Client: What surface does my 88-residue minibinder cover on the methylated-DNA--[protein]-cysteine S-methyltransferase from Candidatus Woesearchaeota?

Target: MRLDERVWAFVSKVPEGKVTTYGEIAKALGTKAFRAIGGALSRNPTPIVVPCHRVVKSNGGIGGFFGKKRLISKKRELLEKEGIRFKERSDGLYVDDFKRMLFRF

Starting binder: DEEDEEYEEFILKLMKLYEELQDAEDKEEFRRAMREFLESIGRYAELSEFNKRLIREYLRKLGRKVGMSDEEVDREVERVFREIEESR

Structure prediction before any mutation:
């Protein structure tokens, strides 16, 4: 199975109301290839179905969404509709109650 | 550099259709939203059988909320994607 498909299969398991991280995906795959995981997420042909919006940074920072700053607000909107709350810091938005909201594979 | 506006429009359209799928109150509303969702994805990207399987699993779960059977969902997915492939 190709790496992209493995990434998409794992991300598809993340339930509504939870988030996961690049690190959790890497752990599940048994790899350290974080850049390759980021590439797989950016090549996702079926956003929403494969919920790449639920993948955040390891420190709980919201992170990017398809490389567009105005889409970050849409990522936030999607996650808030799913029950995720954010706290604002000087350097960006962070998942509130991150350890509780984190989905591990 | 400027982001691909076509890709951004695709993402935003899917986000709107996602809301319609979630908010559908009956089979008829769900089927209409599902068809538009599938058409948008299928026109934008060529989908492997792996991608189509993930799509079916996702839509089956949502369809159950409005009483749509897995078989009804599968049939609609197959019909829409076949129509797209035949129009190429």
């Amino acid at each position: 199975m190709r790496l992209d498909e493995r990434v998409w299969a794992f991300v598809s398991k993340v339930p509504e109301g939870k988030v996961t991280t690049y690190g959790e995906i890497a752990k599940a795959l048994g790899t350290k290839a974080f850049r390759a995981i980021g590439g797989a997420l950016s090549r996702n042909p079926t956003p929403i179905v494969v919920p790449c919006h639920r993948v955040v940074k390891s420190n709980g920072g919201i992170g990017g969404f398809f490389g567009k700053k105005r889409l970050i607000s849409k990522k936030r909107e999607l996650l808030e509709k799913e029950g995720i709350r954010f706290k604002e810091r000087s350097d960006g938005l962070y998942v509130d109650d991150f350890k509780r909201m984190l989905f591990r594979f | 550099d400027e982001e691909d506006e076509e890709y951004e429009e695709f993402i935003l359209k899917l986000m709107k259709l996602y809301e319609e799928l979630q908010d559908a109150e009956d089979k008829e509303e769900f089927r209409r939203a599902m068809r538009e969702f599938l058409e948008s994805i299928g026109r934008y990207a060529e989908l492997s059988e792996f991608n189509k399987r993930l799509i079916r699993e996702y839509l089956r779960k949502l369809g159950r909320k409005v009483g749509m059977s897995d078989e009804e969902v599968d049939r609609e997915v197959e019909r829409v994607f076949r129509e797209i492939e035949e129009s190429r």

Consultant: Binder helices 2 and 3 and the loop between them cover the target's P45–V50 loop and first helix. Binder helix 1 runs past target P47, I48 and F66 and along the L71–E82 helix. Every structure and outcome here is a computed prediction, with no laboratory measurement behind it.

Client: The starting binder is the current lead. Its E19 sits near like-charged target E77, I41 and N51 graze target P45, and I55 touches T46 and V49. If I introduce E19Y/I41H/N51M/I55F, does binding go down?

Consultant: Yes, it is predicted to drop. Y19 reaches target L78 and K81, H41 meets T46, M51 meets W8, P45 and T46, and F55 keeps the old partners. These contacts don't explain the loss.

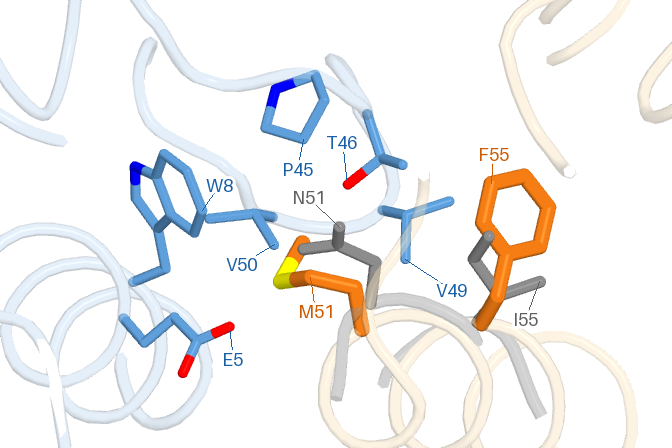
N51M/I55F near target W8, P45, T46 and V49, with old side chains gray, new ones orange and target residues blue. The close-ups each come from a single predicted structure, whose polar contacts are dashed; the discussion ignores those that don't recur across predictions.

Client: Assess D23T/F37W/I55W. D23 has no steady partner, F37 touches target I48 and V49, and I55 touches T46 and V49.

Consultant: It is likely to lose affinity. T23 stays free, W37 loses I48, and W55 hydrogen-bonds to T46 but leaves V49. Tryptophans may be too bulky for this loop.

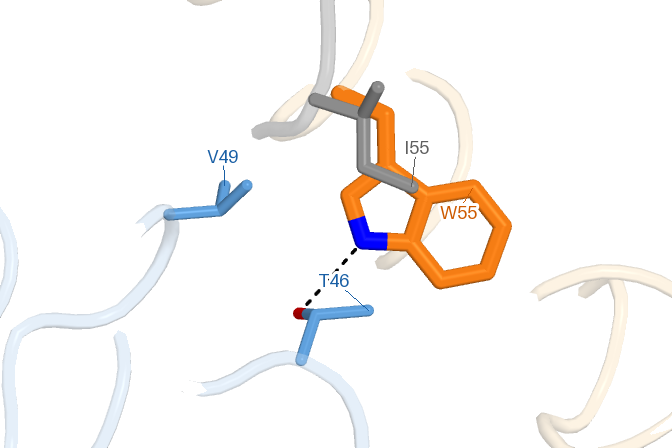
I55W beside target T46 and V49.

Client: Would F10L/L12W/E19D/I41W outcompete the current lead? F10 rests on target P47, L12 on L71 and K74; E19 neighbors E77, and I41 grazes the loop.

Consultant: No, it is predicted to lose heavily. W12 keeps its partners, D19 pairs with target K81, and W41 hydrogen-bonds to the P45 backbone. But L10 leaves P47 and binder L47 leaves P45, suggesting a poorer fit over the loop.

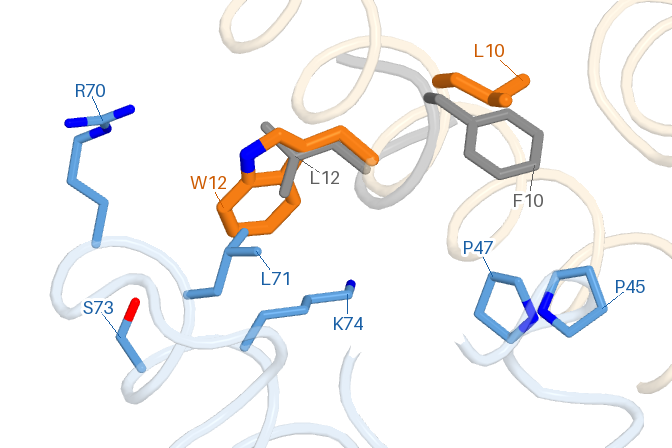
L12W/F10L with target P45, P47, L71 and K74.

Client: I'm planning Y18Q/D23W/N51M. Y18 touches target I48 and L78 and hydrogen-bonds to E82, D23 is free, and N51 grazes W8 and P45. What happens?

Consultant: Predicted binding stays put. Q18 keeps only I48, W23 stays free, and M51 spreads over target W8, P45, T46 and V50. Gains may offset losses.

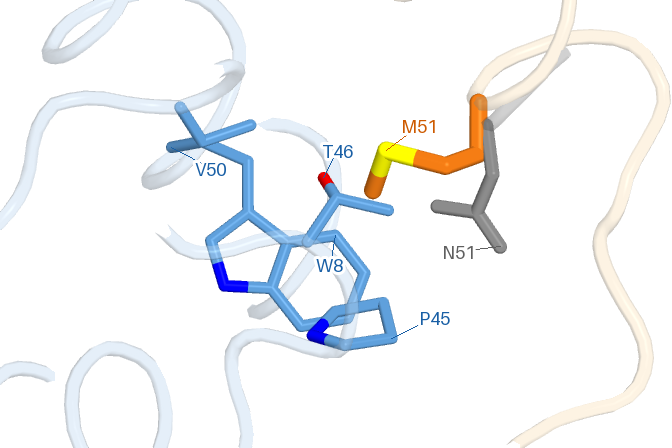
N51M among target W8, P45, T46 and V50.

Client: F37 covers target I48 and V49, L47 touches P45, and F50 touches M1 and E5. Does F37R/L47M/F50L lower binding?

Consultant: Yes, it falls in the model. R37 has no steady partner, M47 only brushes T46, and L50 keeps just E5. Lost hydrophobic cover is a likely cause.

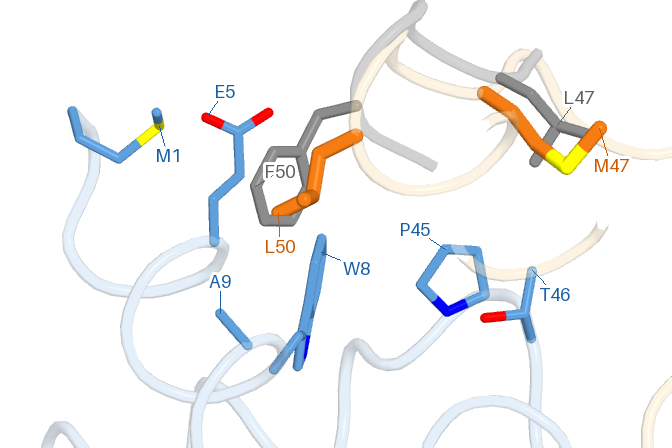
F50L/L47M near target M1, E5, P45 and T46.

Client: Assess M15F/Y18D/L54M. M15 touches target K74 and L78, Y18 touches I48, L78 and E82, and L54 skims W8, S12, V49 and V50.

Consultant: Affinity probably holds. F15 adds target I48 and F65, D18 keeps only I48, and M54 settles against V50. The new ring may compensate for the lost tyrosine.

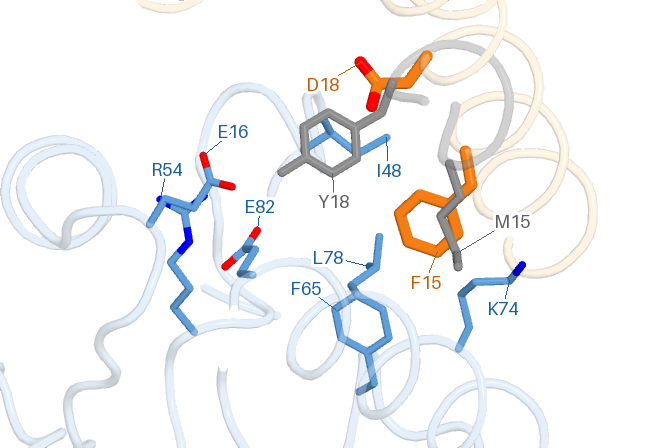
M15F/Y18D with target I48, F65, K74, L78 and E82.

Client: Would L54K alone, replacing that skimming leucine, beat the current lead?

Consultant: Plausibly not; they are predicted to be evenly matched. K54 lies against target V50, while contacts elsewhere come and go. Its flexible chain can probably touch the valine while keeping its charge in water.

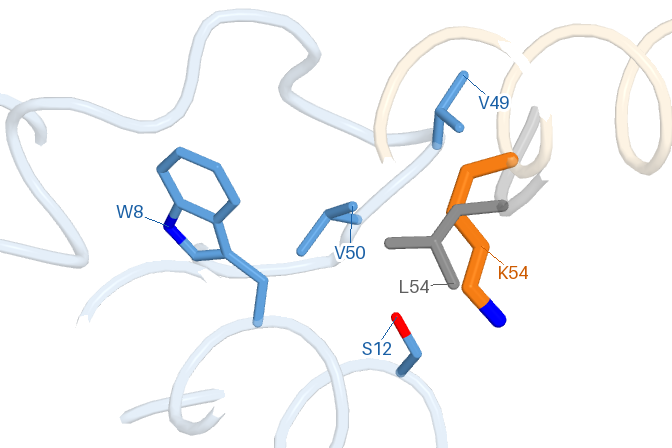
L54K near target W8, S12, V49 and V50.

Client: What happens with F10Y/N51Y/L54V? F10 rests on target P47, while N51 and L54 lightly touch the area around W8.

Consultant: Predicted binding decreases. Y10 moves to target P45, Y51 hydrogen-bonds to N44 and covers W8, and V54 meets V49. Binder F50 loses target M1 and E5, so helix 3 may be displaced.

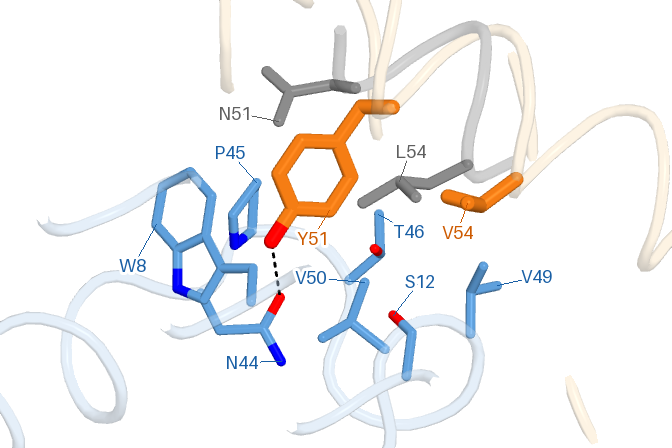
N51Y/L54V with target W8, N44, P45 and V49.

Client: L14 touches target P47, Y18 touches I48, L78 and E82, E19 neighbors E77, and L47 touches P45. Does binding go down with L14M/Y18M/E19H/L47F?

Consultant: Yes, a drop is expected. M14 only brushes P47, M18 keeps just I48, H19 grazes K81, and F47 shifts to T46. Looser contact with both target prolines may contribute.

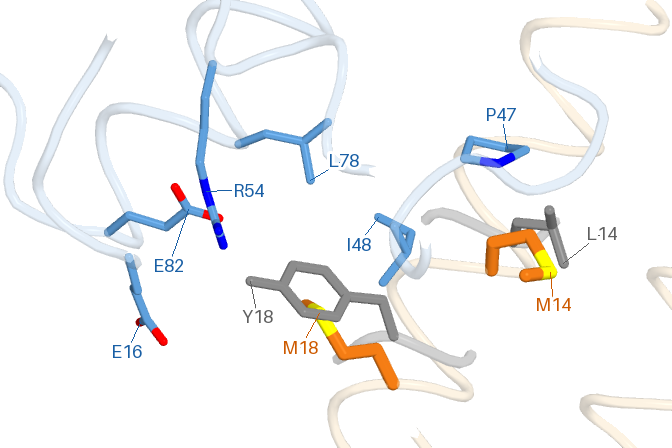
Y18M/L14M near target P47, I48, L78 and E82.

Client: Assess E3N/E8W/E19Y/N51F. E3 is free, E8 touches target L71 and salt-bridges R70, E19 neighbors E77, and N51 grazes W8 and P45.

Consultant: Affinity is likely to fall. N3 stays free, W8 of the binder meets target L71 and K74, Y19 hydrogen-bonds to E77, and F51 covers target W8 and the loop. The lost salt bridge could matter, but nothing isolates it.

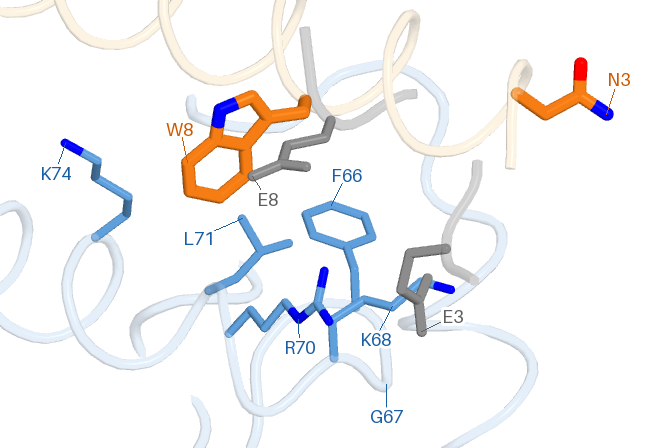
E8W/E3N near target R70, L71 and K74.

Client: Would L54W outcompete the current lead, where L54 skims target W8, S12, V49 and V50?

Consultant: No, it is predicted to lose. W54 hydrogen-bonds to S12 and touches V50, but binder F10, F50 and I55 lose target P47, M1 and V49, respectively. The rigid ring may push its neighbors away.

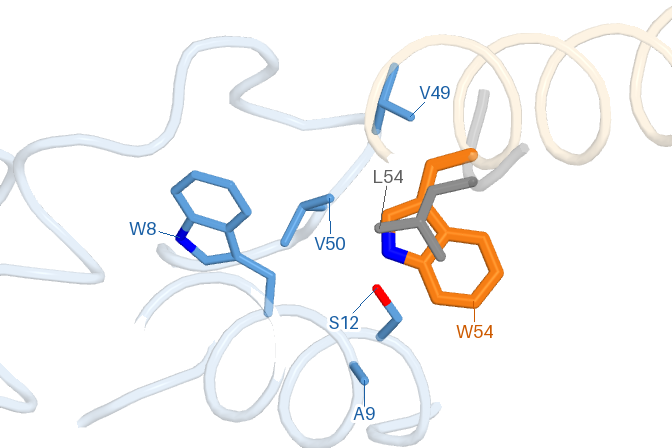
L54W beside target S12, V49 and V50.

Client: I'm planning L14F, where leucine rests on target P47. What happens?

Consultant: Modelled binding decreases. F14 touches target T46, P47 and I48, so the contacts offer no explanation; perhaps the ring crowds the loop.

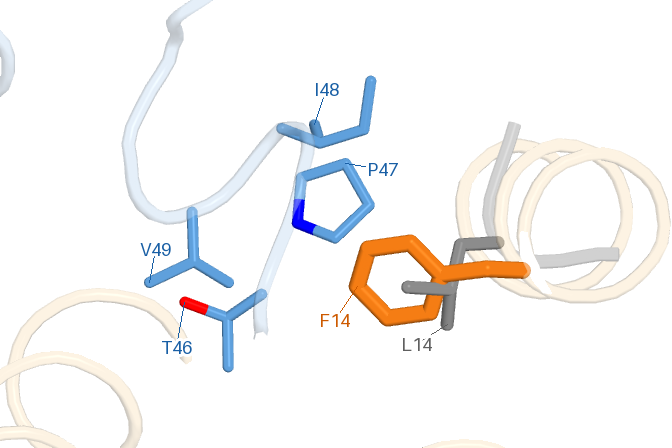
L14F against target T46, P47 and I48.

Client: L12 touches target L71 and K74, Y18 touches I48, L78 and E82, S48 grazes E5, and F50 touches M1 and E5. Does L12K/Y18L/S48A/F50Y weaken binding?

Consultant: Yes, in the prediction. Y50 adds target A9, but A48 is free, L18 keeps only I48, and K12 just brushes K74. Repulsion between those lysines may contribute.

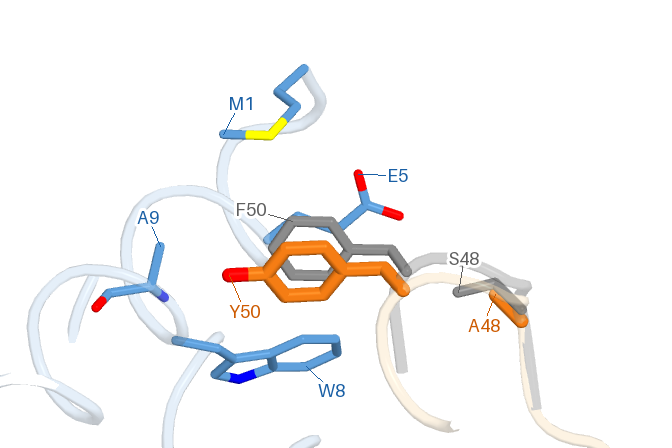
F50Y/S48A near target M1, E5, W8 and A9.

Client: Assess L54I, at the leucine skimming target V49 and V50.

Consultant: It is likely to lose affinity. I54 touches V50, but binder I55 loses V49, as with L54W. Branching near the backbone may fit poorly here.

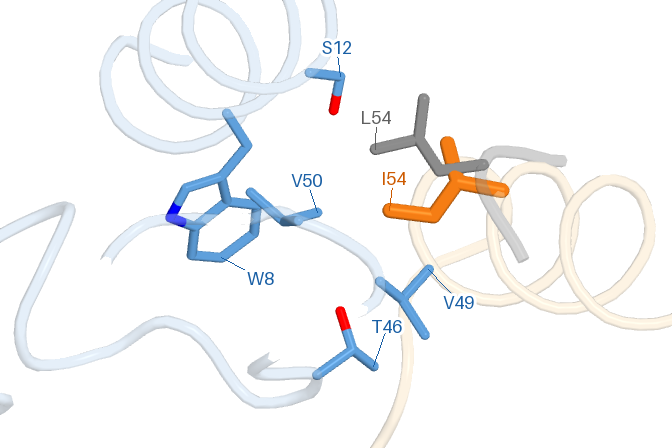
L54I with target T46, V49 and V50.

Client: Would Y18R outcompete the current lead? The tyrosine touches target I48 and L78 and hydrogen-bonds to E82.

Consultant: Yes, by a wide predicted margin, so it becomes the current lead. R18 keeps I48 and salt-bridges E82, despite target R54 nearby. Arginine probably supplies both a long hydrocarbon stem for I48 and a charge for E82, a pairing that glutamine, aspartate, methionine and leucine lack.

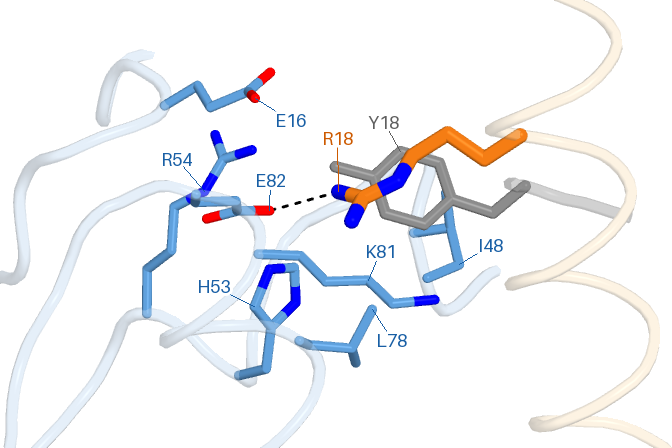
Y18R among target I48, R54, L78 and E82.

Client: On top of Y18R, I'm planning D4E/F10L/Q22K. D4 salt-bridges target K68, F10 rests on P47, and Q22 grazes E16. What happens?

Consultant: Predicted binding increases, and all are carried forward. E4 lies along K68 and hydrogen-bonds to the R70 backbone, L10 holds P47 this time, and K22 salt-bridges E16. The new polar links may help, though no replacement is isolated.

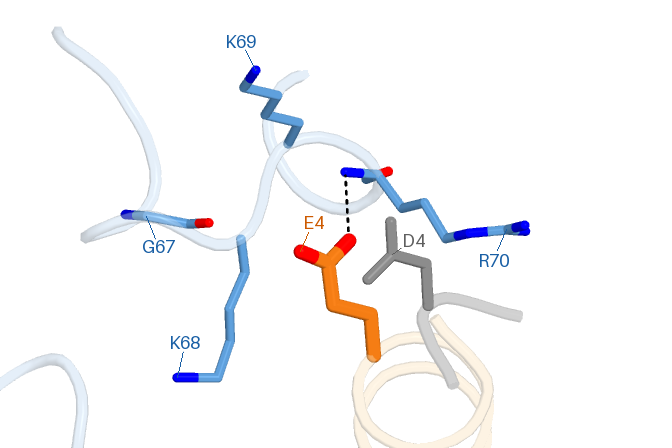
D4E beside target K68, K69 and R70.

Client: Now Y7 hydrogen-bonds to the target's N44 backbone and touches P47, K68 and L71. E8 touches L71, L12 touches K74, and I41 grazes the loop. Does Y7L/E8F/L12E/I41L lower binding?

Consultant: No, it is predicted to rise, giving a new current lead. L7 meets target F66 and L71, F8 covers L71 and K74, E12 salt-bridges K74, and L41 meets T46. Together they probably match a greasy patch edged with positive charge.

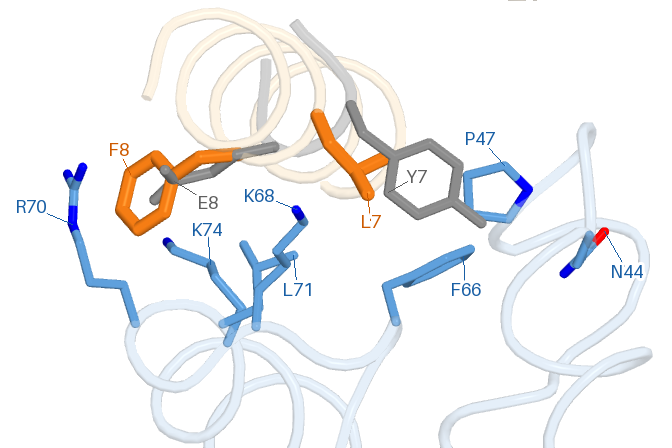
Y7L/E8F near target F66, L71 and K74.

Client: Which design is best overall?

Consultant: That one, with a confidently modelled interface and far better predicted binding than the start.

Final binder: DEEEEELFELIEKLMKLREELKDAEDKEEFRRAMREFLESLGRYAELSEFNKRLIREYLRKLGRKVGMSDEEVDREVERVFREIEESR

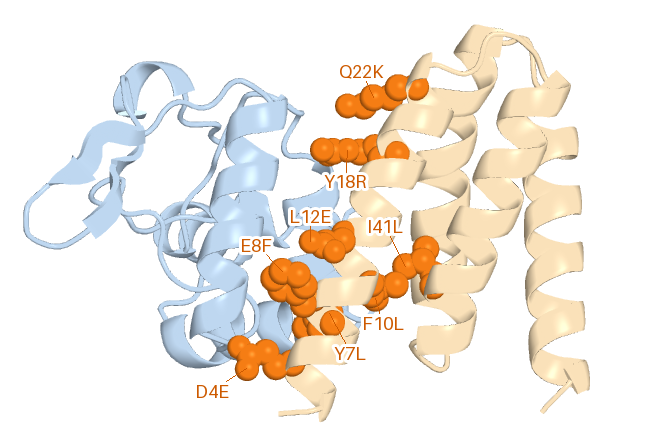
The final complex, target pale blue and binder pale orange, with changed side chains as orange spheres.

Client: What does this target want from a binder?

Consultant: The predictions most clearly favor binder R18, spanning target I48 and E82. They also favor hydrophobic cover: binder L10, I11, L14, F37, L41, L47, I55 and Y58 over the target's P45–V49 stretch, L7 and F8 around L71, M15 on L78, and F50 on the first helix. At the edges, they favor binder E4 near target K68, E12 facing K74 and K22 facing E16, though these succeed only in combination.

They disfavor phenylalanine at binder position 14 and tryptophan or isoleucine at 54, where lysine is tolerated. Combined trials also caution against replacing F37 or putting aromatics at 55. Extra contacts alone do not ensure better predicted binding.